Biochemist: The target is human RING finger and SPRY domain-containing protein 1 (RSPRY1): LFLKEGRQLTYEKVNLSSIRAMLNSNDVSEYLKISPHGLEARCDASSFESVRCTFCVDAGVWYYEVTVVTSGVMQIGWATRDSKFLNHEGYGIGDDEYSCAYDGCRQLIWYNARSKPHIHPCWKEGDTVGFLLDLNEKQMIFFLNGNQLPPEKQVFSSTVSGFFAAASFMSYQQCEFNFGAKPF

The starting antibody Fv, numbered sequentially along each chain, with H: and L: marking its residues and target residues unprefixed, is: VH: QVQLQESGPGLVKPSQTLSLTCSFSGFSLSTEGVYVGWIRQPSGKGLEWLAHIDWRDYTTYNPSLKSRLTISKDTSKNQVSLKITSVTAADTAVYFCARSPYHGYWFDSWGQGTLVTVSS VL: DIQMTQSTSSLSASVGDRVTITCRASQSIYFYLNWYQQKPGKAVKLLIYWASRLESGVPSRFSGSGSGTDYTLTISSLQQEDFATYFCQQSYDDPYTFGQGTKLEIK

Predicted starting complex, target first:
Amino acid sequence: LFLKEGRQLTYEKVNLSSIRAMLNSNDVSEYLKISPHGLEARCDASSFESVRCTFCVDAGVWYYEVTVVTSGVMQIGWATRDSKFLNHEGYGIGDDEYSCAYDGCRQLIWYNARSKPHIHPCWKEGDTVGFLLDLNEKQMIFFLNGNQLPPEKQVFSSTVSGFFAAASFMSYQQCEFNFGAKPF
Amino acid sequence: QVQLQESGPGLVKPSQTLSLTCSFSGFSLSTEGVYVGWIRQPSGKGLEWLAHIDWRDYTTYNPSLKSRLTISKDTSKNQVSLKITSVTAADTAVYFCARSPYHGYWFDSWGQGTLVTVSS
Amino acid sequence: DIQMTQSTSSLSASVGDRVTITCRASQSIYFYLNWYQQKPGKAVKLLIYWASRLESGVPSRFSGSGSGTDYTLTISSLQQEDFATYFCQQSYDDPYTFGQGTKLEIK
Repeated sequence: LFLKEGRQLTYEKVNLSSIRAMLNSNDVSEYLKISPHGLEARCDASSFESVRCTFCVDAGVWYYEVTVVTSGVMQIGWATRDSKFLNHEGYGIGDDEYSCAYDGCRQLIWYNARSKPHIHPCWKEGDTVGFLLDLNEKQMIFFLNGNQLPPEKQVFSSTVSGFFAAASFMSYQQCEFNFGAKPF
Repeated sequence: QVQLQESGPGLVKPSQTLSLTCSFSGFSLSTEGVYVGWIRQPSGKGLEWLAHIDWRDYTTYNPSLKSRLTISKDTSKNQVSLKITSVTAADTAVYFCARSPYHGYWFDSWGQGTLVTVSS
Repeated sequence: DIQMTQSTSSLSASVGDRVTITCRASQSIYFYLNWYQQKPGKAVKLLIYWASRLESGVPSRFSGSGSGTDYTLTISSLQQEDFATYFCQQSYDDPYTFGQGTKLEIK
């Protein structure tokens, strides 16, 4: 949550109980196991598996967090409905022009299958990763334990629809999502 | 020890296609995160990035030249090639190839460059 | 395209001098700024990446600093071998662009 002079960026807890903000078991690739409460996912195969959350945002400023459960390769960020799960080709979230993702294992930001190094250290089990989507300024900001990276803007040049929280998981990787039910 | 060397025709006539080859040793272009790119320098002028290709065969081109550029690689020969079609005198420059060991964000090893002159 | 401007095209200095070369971007490039050294007849050499990180094998007299739009390369005590042309380069956004260079000459 970010507060600027004049309070132009604020965090408001949206009542998500009526829409059940969680990972979407109907918008998921074949070998991803989603927990019963919909907030935790694990790849259960030697594969690269993807999911989007249940809600699409097209205006305002939105923020969610992930707790790293395993410290291996995951690509976590934002995707539109036009992003396709091409798991047999090894493509995940951030590997097309409709998605952008943070990878804390390899220290990369992914957009359009292009990898961009970032200065955060490799993530560790228990780390908190933050994901800010600013649809007013058309930028995405990633955080590791509260430390932010430069904004990412390129995904907005190709997109005209709203964004979902989204993630891809390499073999046996796991993380837990917080869409606001817990304090940030 | 990383080494790169450019080879090219020296002289090319206008409207022809310029073909350049970068031969390298001391690294593999199949290693994750490794890029090879092309940069040129017209006489007495600054450097201009042209293109790069990564370990997955993904290519990125300078948009101002994209319609005329083709970059490709032959991993088994440790070579990267650049073609520039429809050359003019503006393409006269020293052409460098360079390696990026980390996702194309800096070039830590460069060749010595090869001069290409476009003249009738 | 992001324009990179090195306001000084040529700079004269003596061995032992502290030298500062500046580079300005037309928009924020954060830490995605590299410095290179070019000598006639030699391969271009990377000095500094990510604005301030010294490349392996580069002498510690070289340092980089800056953020946002304004960046500097500093040589703390100039050596004979440091007379060369220095270029900054941004890698924040495509196409990658270079400053026009600053030639450092012996006084």

Structural biologist: All structures and binding effects here are computed, not measured.

Biochemist: Is the effect of L:F31L on affinity positive, negative or null?

Structural biologist: About null, as predicted, so the start remains the incumbent. In CDR-L1, L:Phe31 rests against Ile119 and Pro150, whereas leucine makes no lasting contact. The ring's packing therefore seems dispensable.

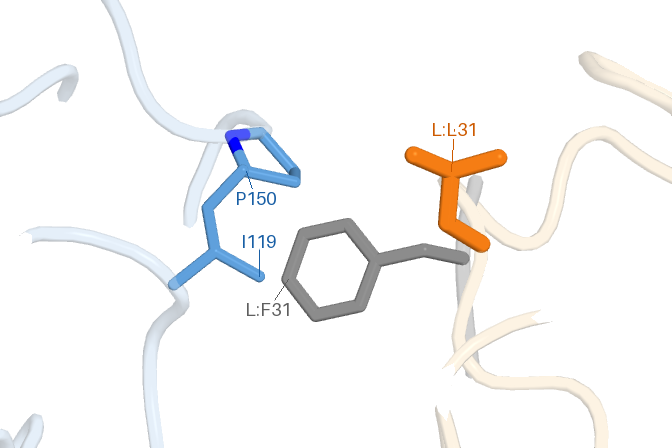
L:F31L is shown with Ile119 and Pro150, the old side chain gray, the new orange and target residues blue. Each close-up shows one of several predicted models, with close polar atoms joined by dashes; the text follows the consensus of the predictions, so the two can differ.

Biochemist: Any binding penalty from L:F31I?

Structural biologist: Essentially none is predicted, and no bonus either, so the incumbent stays. Isoleucine keeps a hydrophobic contact with Ile119 but loses Pro150, and the antibody docks differently.

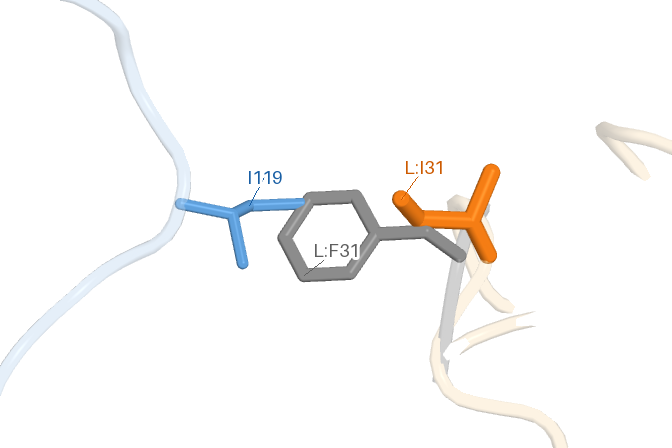
L:F31I appears beside Ile119, with the old binder laid onto the new pose.

Biochemist: Is L:F31S expected to keep, gain or lose binding?

Structural biologist: Likely to gain it, and this variant becomes the incumbent. Small, polar serine gives up both Ile119 and Pro150. Elsewhere, H:Tyr35 gains a hydrogen bond to Ser115, and H:Tyr105 leaves Lys116. Leucine sheds the same local contacts without benefit, so their loss alone doesn't explain the gain.

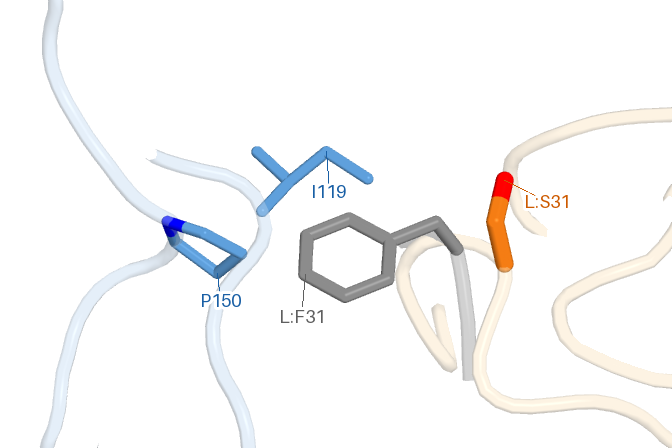
L:F31S is shown with Ile119 and Pro150.

Biochemist: Does L:Y30V leave binding unchanged?

Structural biologist: No, predicted binding goes down sharply. L:Tyr30 in CDR-L1 lies against Pro150 and Pro151, and with valine the antibody cannot be placed reliably. Aromatic rings stack well on proline, and valine is probably too short to substitute.

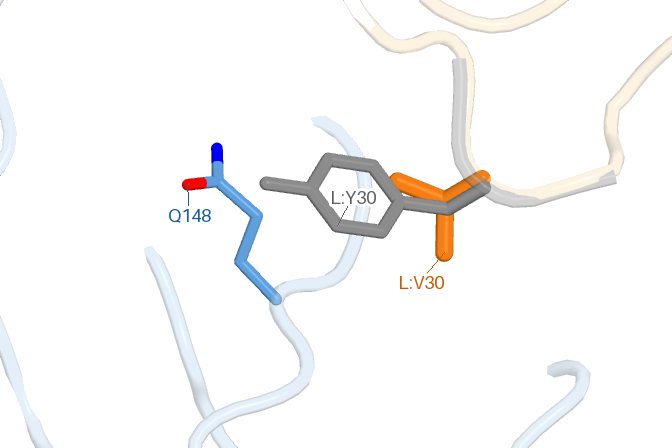
L:Y30V appears near Gln148, with the old binder laid onto the new pose.

Biochemist: Is the effect of H:R56S positive, negative or null?

Structural biologist: Negative for predicted affinity. H:Arg56 in CDR-H2 leans on Trp110 and hydrogen-bonds to the Ala113 backbone. Serine holds neither, presumably for lack of reach, and the binding orientation changes.

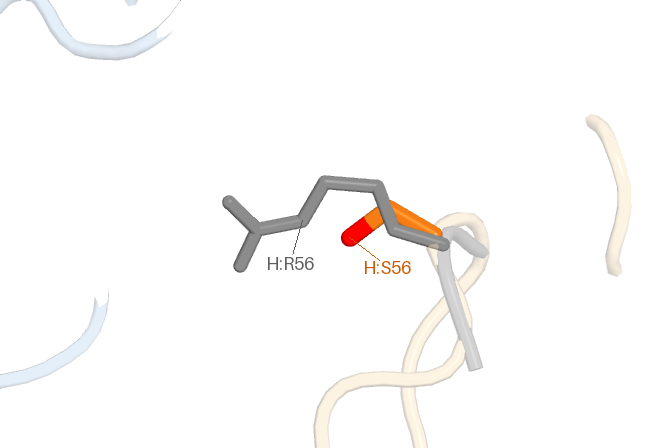
H:R56S is shown with the old binder laid onto the new pose.

Biochemist: Any penalty from H:D54S?

Structural biologist: Yes, a penalty in computed binding. Neither residue steadily touches the target here, so the effect may be indirect, through the shape of CDR-H2. H:Arg56 and H:Tyr58 abandon Ala113 for Asp95 and Arg114 respectively, and H:Tyr35 loses its bond to Ser115.

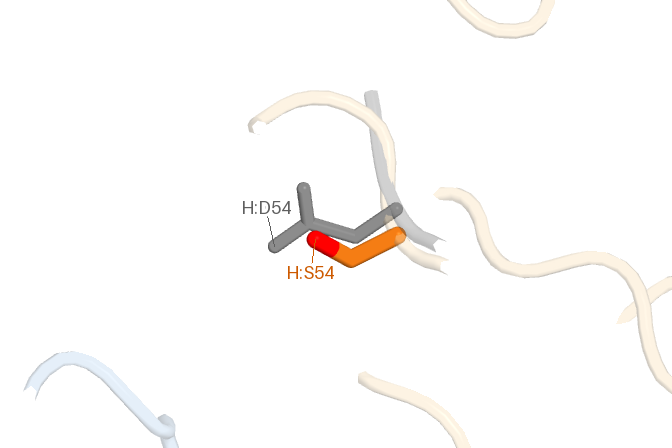
H:D54S is shown in close-up.

Biochemist: Should H:D54E keep, gain or lose binding?

Structural biologist: It is expected to lose a great deal. Glutamate preserves the charge, yet no trustworthy complex emerges. With serine also unfavorable, I infer that the loop needs both aspartate's charge and its short length.

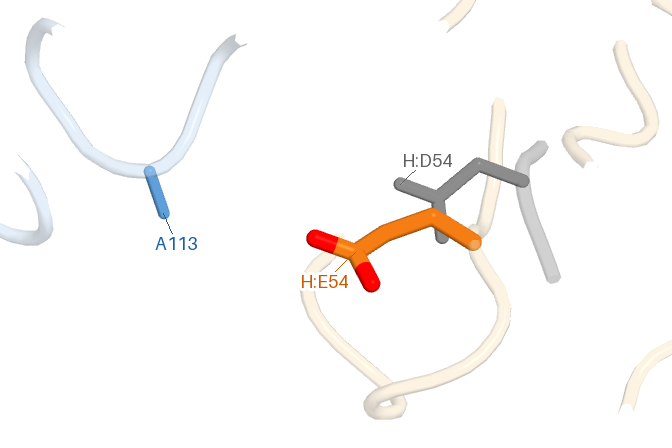
H:D54E is shown with Ala113.

Biochemist: Does H:R56D leave binding unchanged?

Structural biologist: No, modelled binding goes up, and the substitution joins L:F31S in the incumbent. In place of arginine's contacts with Trp110 and Ala113, aspartate forms a salt bridge with Arg114. The antibody shifts, and H:Trp55 and H:Tyr58 also engage Arg114, while the H:Glu32 bridge to Arg106 and the H:Tyr35 bond to Ser115 disappear. Since serine here hurts, the benefit probably comes from adding negative charge rather than merely removing arginine.

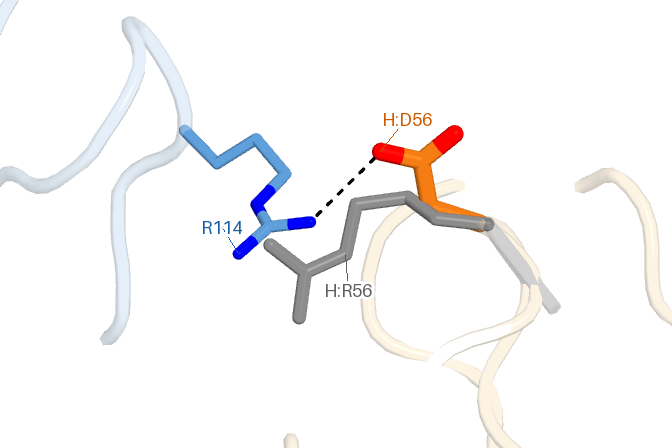
H:R56D appears beside Arg114, with the old binder laid onto the new pose.

Biochemist: Is H:Y105W positive, negative or null for affinity?

Structural biologist: Strongly negative in the prediction. H:Tyr105 in CDR-H3 sits against Pro117 and hydrogen-bonds to its backbone. Tryptophan leaves the docking uncertain, perhaps because it is bulkier and lacks the hydroxyl.

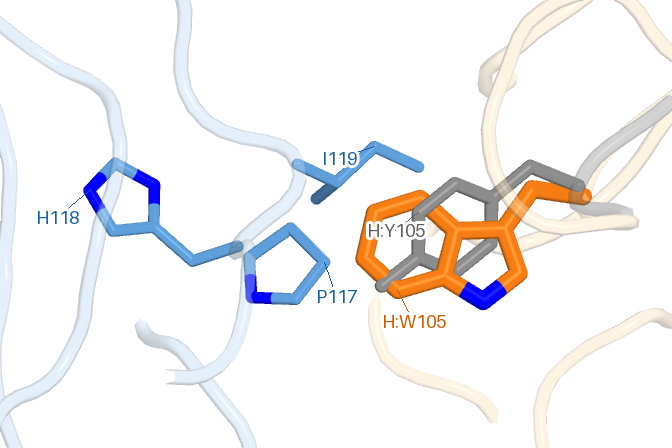
H:Y105W appears with Pro117, His118 and Ile119, the old binder laid onto the new pose.

Biochemist: Any binding penalty from L:W50Q?

Structural biologist: Yes, a large predicted penalty. L:Trp50 in CDR-L2 covers His118 and Ile119, while the glutamine variant finds no dependable placement. A flexible amide probably cannot replace that broad aromatic face.

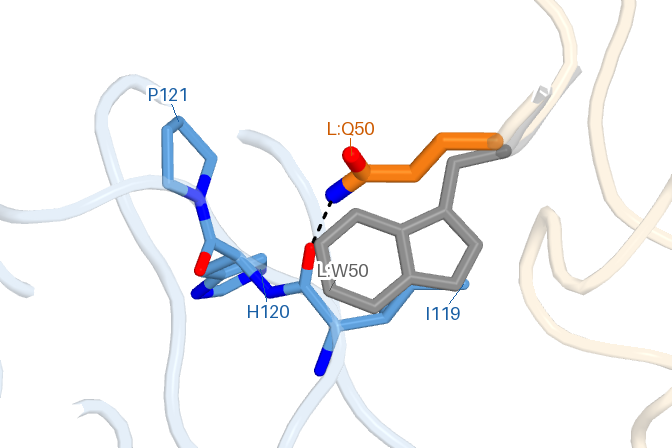
L:W50Q appears with Ile119, His120 and Pro121, the old binder laid onto the new pose.

Biochemist: Would L:W50N keep, gain or lose binding?

Structural biologist: It is predicted to lose heavily, so tryptophan stays. Asparagine has no stable hold on the target, and H:Trp55 and H:Tyr58 let go of Arg114. Packing on His118 and Ile119 may thus help position the heavy chain too.

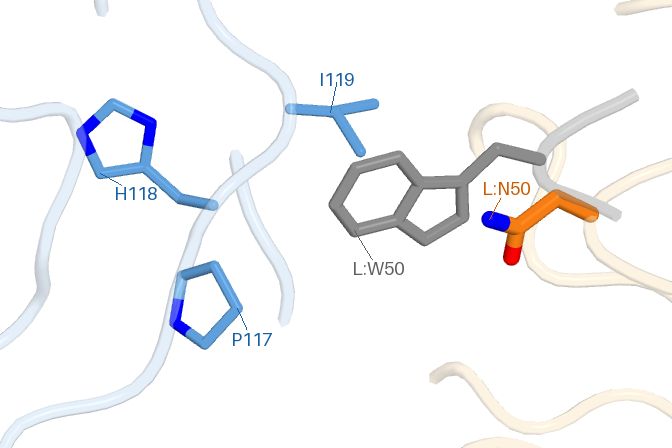
L:W50N is shown with Pro117, His118 and Ile119.

Biochemist: Does the double step H:T60Y/H:H103Y leave binding unchanged?

Structural biologist: No, predicted binding goes up, and both substitutions enter the incumbent. In CDR-H2, H:Thr60 has no regular partner, whereas the longer tyrosine hydrogen-bonds to Gln154. In CDR-H3, H:Tyr103 lies against Lys116 and Pro117, as histidine does. H:Tyr58 loses its hydrogen bond to Arg114. The new bond or the larger ring could help, but this step cannot separate them.

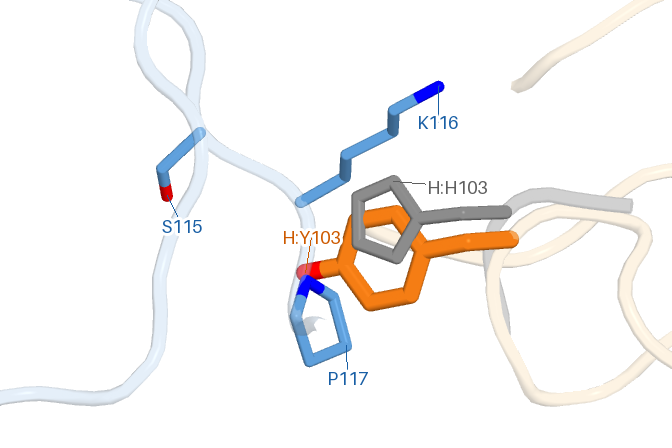
H:H103Y is shown with Ser115, Lys116 and Pro117.

Biochemist: Is the effect of H:Y103P positive, negative or null?

Structural biologist: Very negative for computed affinity. The ring against Lys116 and Pro117 is gone, and no convincing complex forms. Proline also restricts the backbone, so it may distort CDR-H3.

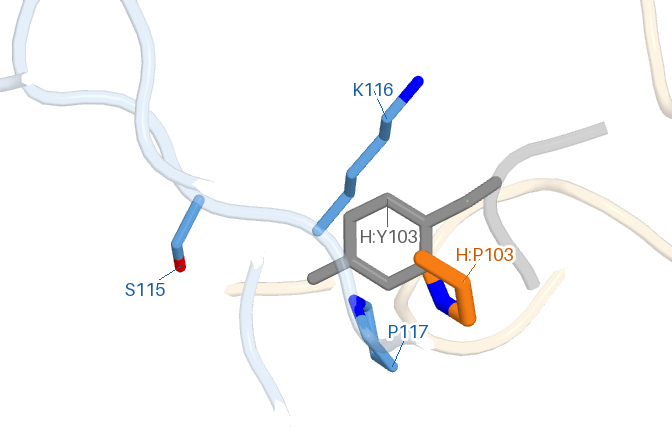
H:Y103P is shown with Ser115, Lys116 and Pro117.

Biochemist: Any penalty from H:Y60Q/H:Y103L?

Structural biologist: Yes, a severe one in predicted binding, so the incumbent stands. This removes the tyrosine bonded to Gln154 and the one against Lys116 and Pro117, leaving the binding mode unresolved. Glutamine may lack the reach and leucine the flat face, but neither can be blamed alone.

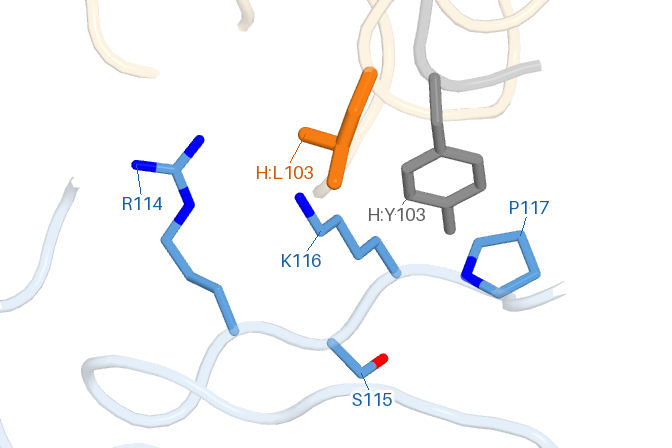
H:Y103L is shown with Arg114, Ser115, Lys116 and Pro117.

Biochemist: Which design is best overall?

Structural biologist: The one carrying L:F31S/H:R56D/H:T60Y/H:H103Y, with a confidently modelled interface and far better predicted binding than the start: VH: QVQLQESGPGLVKPSQTLSLTCSFSGFSLSTEGVYVGWIRQPSGKGLEWLAHIDWDDYTYYNPSLKSRLTISKDTSKNQVSLKITSVTAADTAVYFCARSPYYGYWFDSWGQGTLVTVSS VL: DIQMTQSTSSLSASVGDRVTITCRASQSIYSYLNWYQQKPGKAVKLLIYWASRLESGVPSRFSGSGSGTDYTLTISSLQQEDFATYFCQQSYDDPYTFGQGTKLEIK

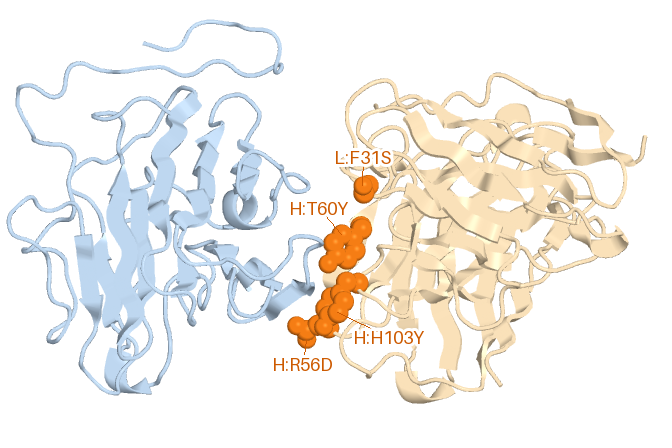
The whole final complex shows the target pale blue, the binder pale orange and side chains differing from the start as orange spheres.

Biochemist: What does this target want from a binder?

Structural biologist: The predictions favor aromatic side chains along Lys116 to Ile119, supplied by H:Tyr102, H:Tyr103, H:Tyr105, L:Tyr32 and L:Trp50. Tyrosines also suit Gln148 to Pro151, where L:Tyr30 and L:Tyr92 combine packing with hydrogen bonds, and H:Tyr60 reaches Gln154.

They also favor short acidic side chains facing the target's positive charges. In the best design, H:Asp54 and H:Asp56 both pair with Arg114, flanked by H:Trp55 and H:Tyr58, while L:Asp93 and L:Asp94 pair with Lys153. At L:31, serine fares better than the hydrophobic residues tried.

They disfavor valine at L:30, amides at L:50, serine at H:54 or H:56, proline at H:103, and glutamine at H:60 combined with leucine at H:103. Even conservative enlargements, to glutamate at H:54 or tryptophan at H:105, are predicted to cost much of the binding.